Designing a minibinder against L-rhamnose mutarotase

The target is L-rhamnose mutarotase, an enzyme that interconverts the anomers of the sugar rhamnose; the sequence used may be one domain of it.

Target sequence: MKRFCLALDLRPDPLLQEQYVRYHQHVWPEVQQSLRDAGVQDMEIYKLGDRLFMIMDVSDDFTFERKARMDAGNPKVQEWEAMMGRFQNVSADDDPYSRWQSMDRVFQLDSQSD

The site is mostly helical. One stretch of the target presents P14, L15, L16, E18, Q19, R22 and Y23, another presents K76, E79, M83, R86 and F87, and loops add R11, D13 and W28.

Starting binder: GLEEVLEETLALVGKDDEKIKEKIKELLKQLDEDDQKMYDRHLDALAEAGMTKSKVKLYVELVIFDIEMQAKQKAEQQ

Predicted starting complex, target first:
Amino acid sequence: MKRFCLALDLRPDPLLQEQYVRYHQHVWPEVQQSLRDAGVQDMEIYKLGDRLFMIMDVSDDFTFERKARMDAGNPKVQEWEAMMGRFQNVSADDDPYSRWQSMDRVFQLDSQSD
Amino acid sequence: GLEEVLEETLALVGKDDEKIKEKIKELLKQLDEDDQKMYDRHLDALAEAGMTKSKVKLYVELVIFDIEMQAKQKAEQQ
């Protein structure tokens, strides 16, 4: 199992942000299934002010490239991601599927010497 | 339809805030009850902060987007 942590900012409008949170109360079943099919075993999204933090636990064979290929062939995922673009603080030129920025891990307790 | 409501509402900015609220409240009736309550809270906040053209435009465009999305989802469930 691998873990990724990613960050993304919402547009700084309280209405947009509340709407984003409300859409995530009932994520479309097709989107949830697409995550499982790509090897995502668990996913949480947290919000602090304008900033979102995503934590993903994935299978050992997961890659972002494979997920991107699967998403490109999935109309419901494409529709969901286009809708998410209304809330996210991104340039009009940004690729919708690369908006989340991977975070570097700067400390892990168990990575210290035994 | 909905584009005309946006244009009519924007034309009132700086002229008649109560008429803007009336037009928006009528538009909100097309949403599910929970979304109406959310938008109503934000309408109160907008009125207190000042109804600028850019803020009214953003608000009404979001309402219209949700009306269309809810109609689409209901049609797919039929």

This 78-residue binder meets the site with helices 3 and 4. Every structure and effect on binding described here comes from computation, not experiment. Each step mutates the best design so far, called the parent, and is compared with it.

What happens when the binder takes R41K/K72M/Q73H?

Result: The variant ranks far lower, and the parent stays. In the parent, R41 on helix 3 forms a salt bridge with target E18, while on helix 4 K72 pairs with target E79 and Q73 grazes target W28. Methionine cannot keep an ion pair, and lysine has less reach than arginine. The variant has no reliable pose, so these are only possible causes.

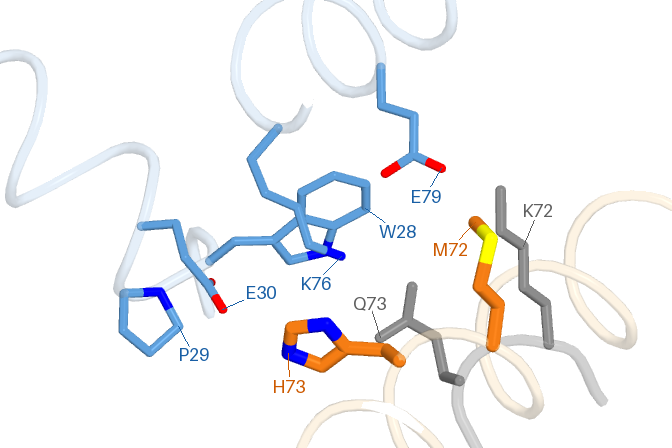
K72M and Q73H near target W28, K76 and E79, with old side chains gray, new ones orange and target residues blue. Throughout, dashed lines are the polar contacts of just the one model drawn; the text counts only contacts that most of the models share.

How does L58I/D66N/A71K compare?

Result: It ranks higher and becomes the parent. On helix 4, residue 58 shifts from target D13 to L16, a more natural partner for a hydrocarbon side chain. N66 keeps the aspartate's hydrogen bonds to target Q19 and Y23, and residue 71 has no steady contact either way. Binder L62 also gains packing against target Q19 and F87. Snugger seating may explain the gain, but no single mutation can be credited.

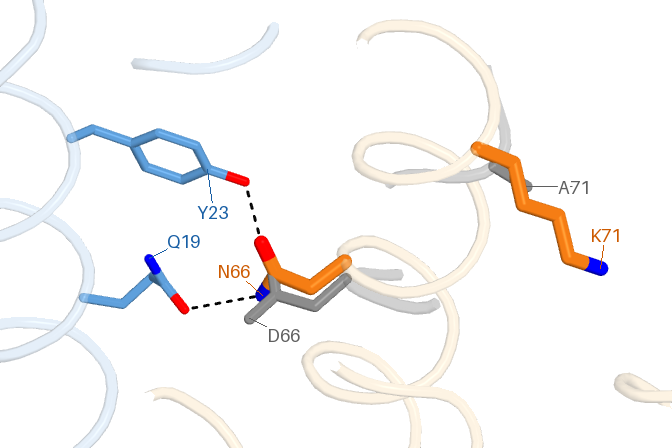
D66N and A71K, with target Q19 and Y23.

What does E18A/E22A do on binder helix 2?

Result: The ranking is essentially unchanged, and the parent is kept. Neither these glutamates nor the alanines replacing them hold a target contact, so their charges seem dispensable to the modelled interface.

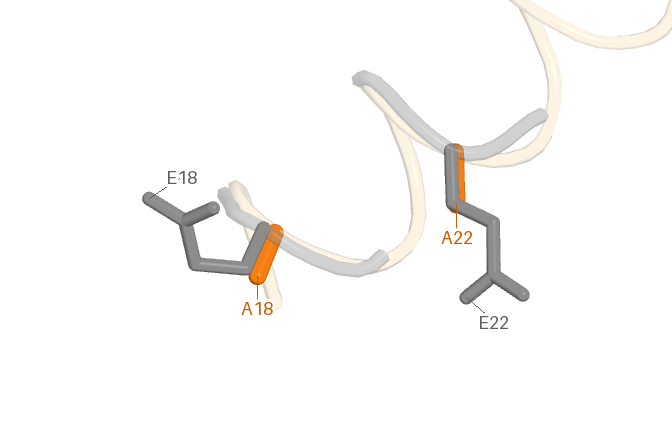
Binder mutations E18A and E22A, with no target residue close enough to draw.

What is the effect of K72L?

Result: This is a predicted loss, and it is not carried forward. The binder's lysine forms a salt bridge with target E79, whereas leucine finds no steady partner. Being shorter and uncharged, it probably cannot make use of this acidic spot.

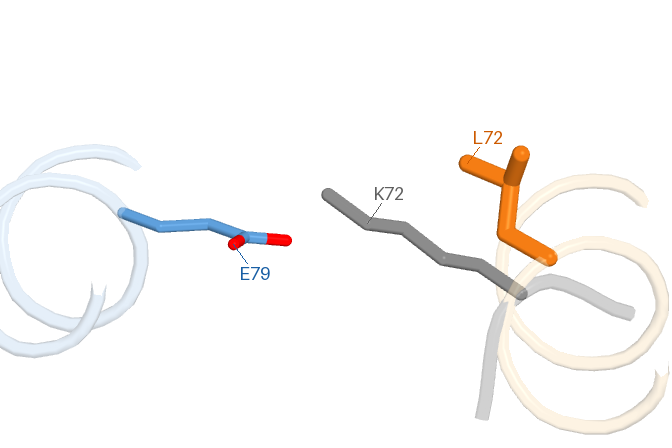
K72L beside target E79.

What about I58L, which restores the starting residue?

Result: It ranks about level with the parent, so I58 stays. Isoleucine packs against target L16, and leucine against both L16 and D13. Either aliphatic shape appears to serve, which suggests that L58I alone does not account for the earlier gain.

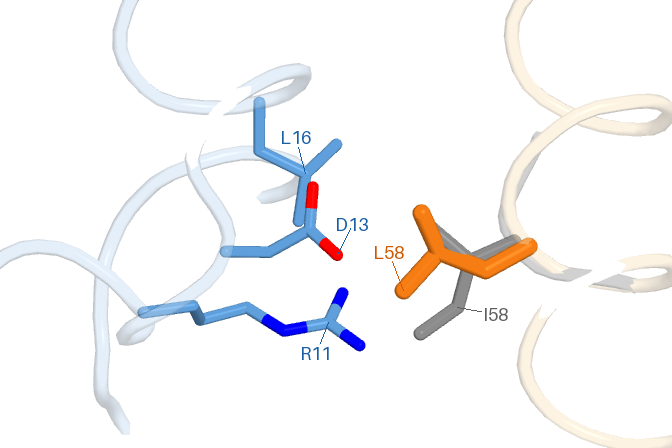
I58L with target R11, D13 and L16.

How does the binder respond to G1S/D34E?

Result: There is no appreciable predicted change, and the parent stands. Residue 1, in a loop, holds no target contact in either form. On helix 3, D34 only brushes target R22, and the longer glutamate packs against it. That closer approach forms no salt bridge and brings no evident benefit.

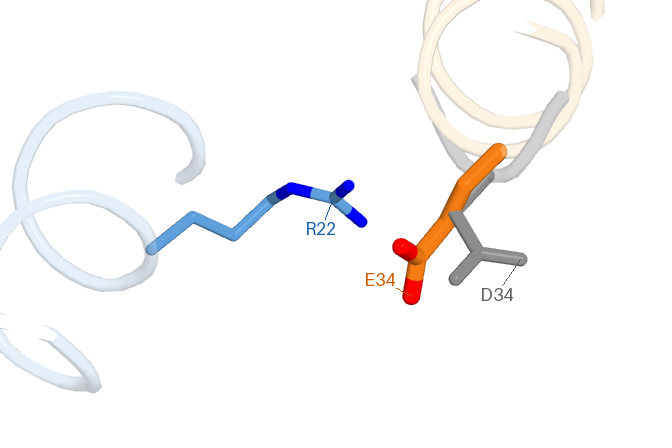
D34E next to target R22.

Where does M38Q/E61Q/N66H rank?

Result: It ranks far worse and is dropped. In the parent, M38 on helix 3 lies against target E18, Q19 and R22, E61 on helix 4 skims target R86, and N66 hydrogen-bonds to target Q19 and Y23. A polar amide at 38 could weaken packing, and a ring at 66 could upset the hydrogen bonds. With no dependable pose for the variant, neither idea can be checked.

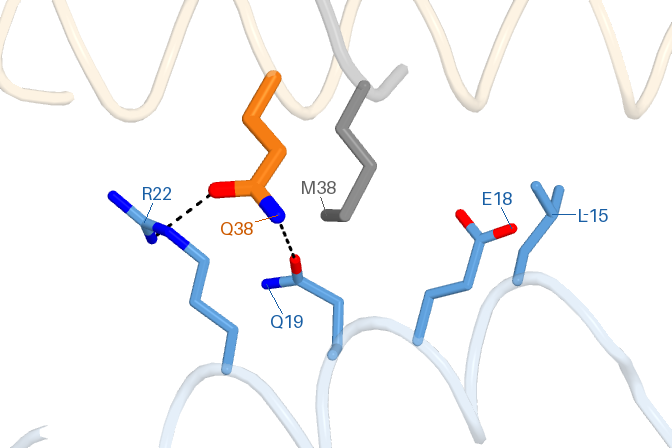
M38Q with target L15, E18, Q19 and R22.

What does M38L do by itself?

Result: The predicted loss is large, so M38 remains. Leucine still packs against target E18 and R22 but loses Q19. Since both side chains are hydrophobic, the likely difference is shape: slender, flexible methionine can lie along the target helix in a way that branched leucine apparently cannot.

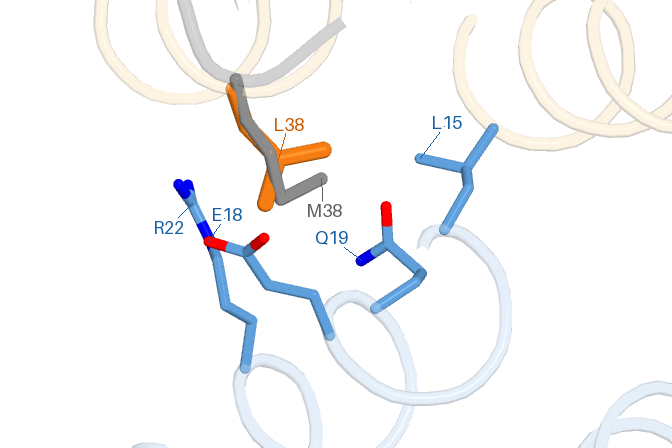
M38L with target L15, E18, Q19 and R22.

What follows from R41H/H42N/Q73M?

Result: The set ranks far below the parent and is discarded. Binder R41 normally pairs with target E18, while H42 hydrogen-bonds to that glutamate and rests on target P14 and L15. A mostly neutral histidine at 41 and a smaller asparagine at 42 could loosen this cluster. Q73 has only a glancing contact with target W28 to lose. The variant's placement is uncertain, as is each mutation's share.

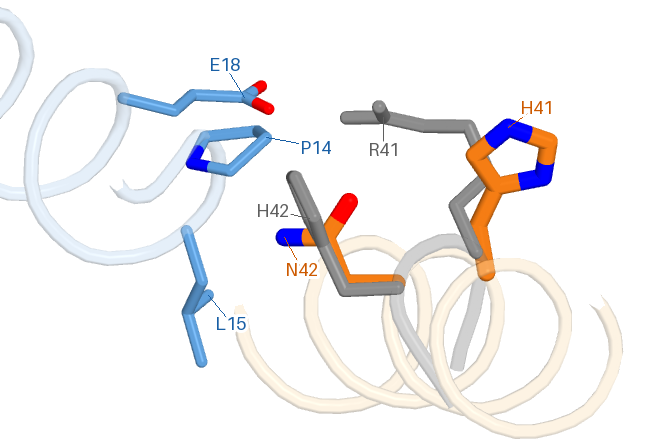
H42N and R41H, laid onto the parent's pose, with target P14, L15 and E18.

How does K72L fare alongside another mutation, in D17E/K72L?

Result: Together they are predicted to destabilize the complex, and the parent is retained. Binder residue 17, on helix 2, has no steady target contact as either acid. L72 again gives up the salt bridge to target E79, which is probably the cause, given that K72L also ranks lower alone.

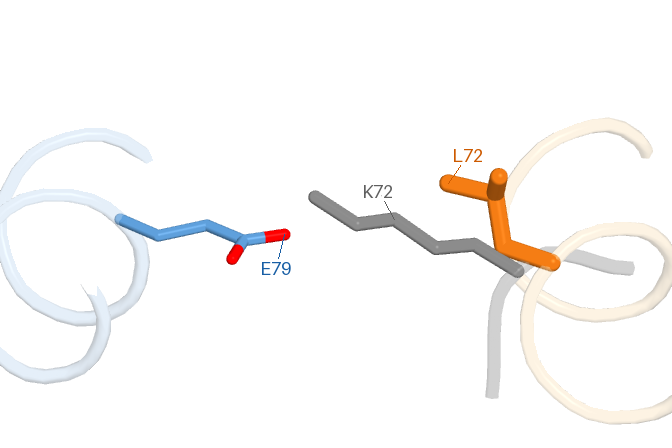
K72L and target E79.

What comes of L28I/N66D?

Result: This pair is a predicted gain and makes the new parent. Binder residue 28, on helix 2, stays off the interface. The restored D66 hydrogen-bonds to target Q19 and Y23 just as asparagine does, and its charge may strengthen those bonds, though the two mutations are not tested separately. Elsewhere, binder M38 picks up packing on target L15, and binder Y39 loses its hydrogen bond to target Q19.

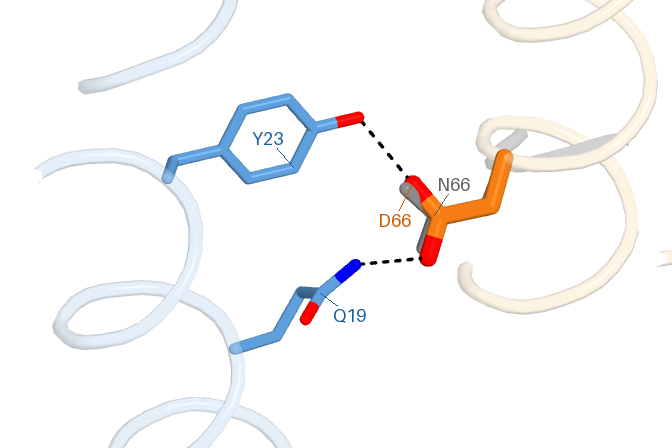
N66D with target Q19 and Y23.

How is the complex affected by L62Y/F65G?

Result: It is predicted to be strongly destabilized, so the parent holds. On helix 4, L62 nestles among target L15, L16, Q19 and F87, and F65 covers target M83 and R86. Tyrosine may crowd the first spot, while glycine strips the side chain from the second and tends to weaken helices. No trustworthy pose emerges to distinguish these effects.

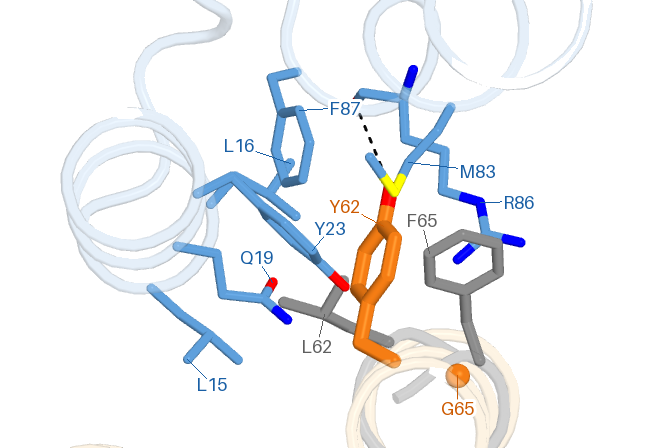
L62Y and F65G with target L15, L16, Q19, Y23, M83, R86 and F87.

And what of F65V/Q73V?

Result: The variant ranks much lower and is set aside. Valine is hydrophobic, but probably too short to replace the binder's phenyl ring against target M83 and R86. Q73 makes only its faint contact with target W28, yet a second beta-branched residue could strain helix 4. The binder cannot be placed with confidence, so this remains inference.

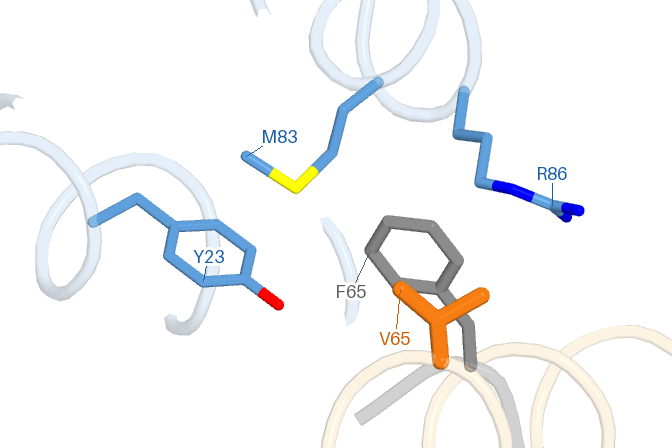
F65V with target Y23, M83 and R86.

What does A49E do on binder helix 3?

Result: It ranks better and is carried forward as the parent. Neither alanine nor glutamate makes a steady target contact here, so the contacts do not explain the gain. An effect on overall charge or on the binder's own fold is possible.

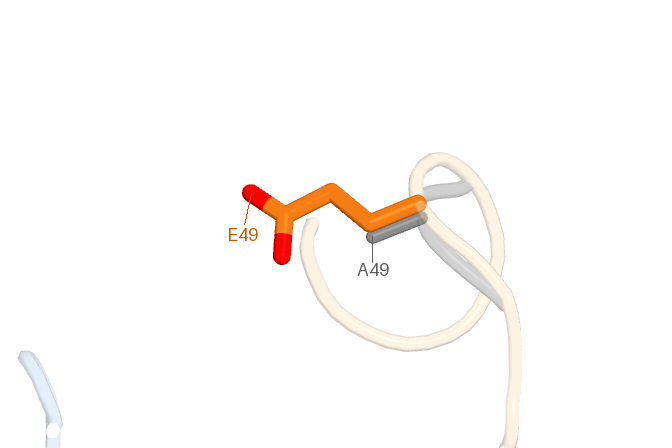
A49E, with no target residue close enough to draw.

How does M38Y/E61A/F65Y perform?

Result: A large predicted loss leaves the parent in place. Tyrosine at 38 puts a rigid ring where the binder's methionine fits against target L15, E18, Q19 and R22. At 65 it adds a hydroxyl to the ring facing target M83 and R86, while E61A trims a marginal contact with R86. No convincing pose is found. Position 38 is a suspect, given M38L, but the other mutations may contribute.

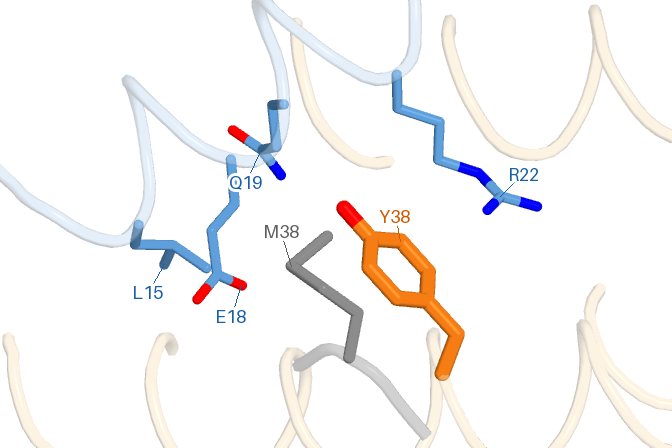
M38Y with target L15, E18, Q19 and R22.

What changes with D35E/E76Q?

Result: The design ranks lower, and the parent is kept. On helix 3, D35 forms a salt bridge with target R22, but the longer E35 hydrogen-bonds to target Q19 instead. Binder residue 76, on helix 4, only grazes target K76 before and after. The lost ion pair is the likelier cause, though it is not isolated; keeping a charge need not keep its geometry.

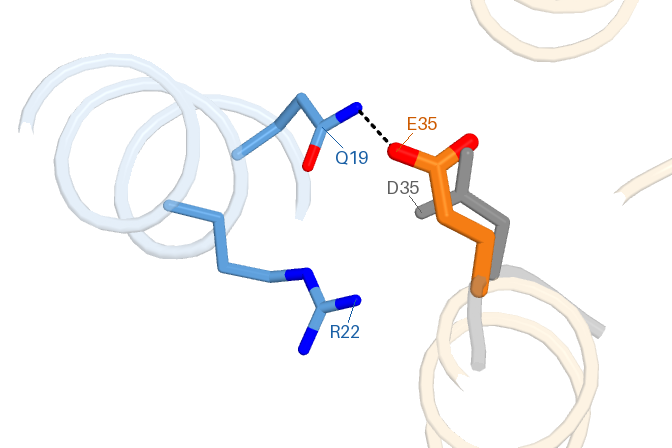
D35E with target Q19 and R22.

Which design is best overall?

It is the one produced by the A49E step, carrying L28I/A49E/L58I/A71K relative to the start. It ranks far higher than the starting binder, and its interface is predicted with confidence. Of these mutations, only I58 sits steadily against the target, so direct contacts explain the improvement only in part.

Final binder: GLEEVLEETLALVGKDDEKIKEKIKELIKQLDEDDQKMYDRHLDALAEEGMTKSKVKIYVELVIFDIEMQKKQKAEQQ

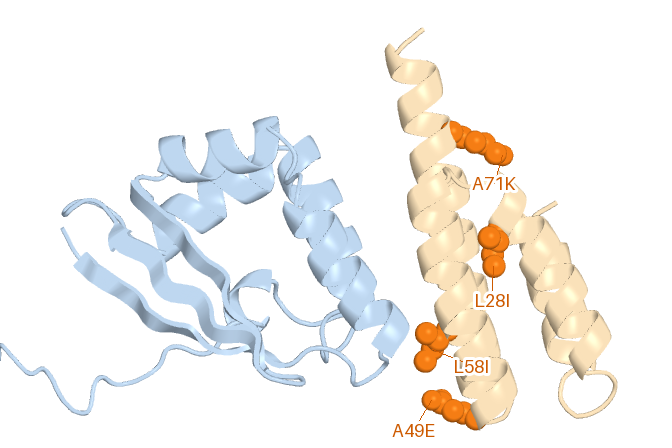
The final complex, with the target pale blue, the binder pale orange and side chains that differ from the start as orange spheres.

What does this target want from a binder?

The predictions favor a nonpolar center around target L15, L16, M83 and F87. Binder M38 lies across target L15, E18, Q19 and R22, and even leucine is a poor substitute. Binder L62 spans target L15, L16, Q19 and F87, and F65 covers target M83 and R86, though these two are only tested in combinations. Binder Y39 and Y59 add aromatic packing on target L15, and position 58 accepts isoleucine or leucine against target L16.

Around that center, the predictions favor well-matched polar partners: binder D35 for target R22, R41 and H42 for target E18, and K72 for target E79. Position 66 suits a short hydrogen-bonding side chain facing target Q19 and Y23, with aspartate in the best design. Away from the contacts, glutamate is preferred to alanine at binder position 49.

The predictions argue against replacing M38 or making position 72 hydrophobic. With less certainty, they also discourage lengthening D35, altering R41 and H42, or changing the size of L62 and F65.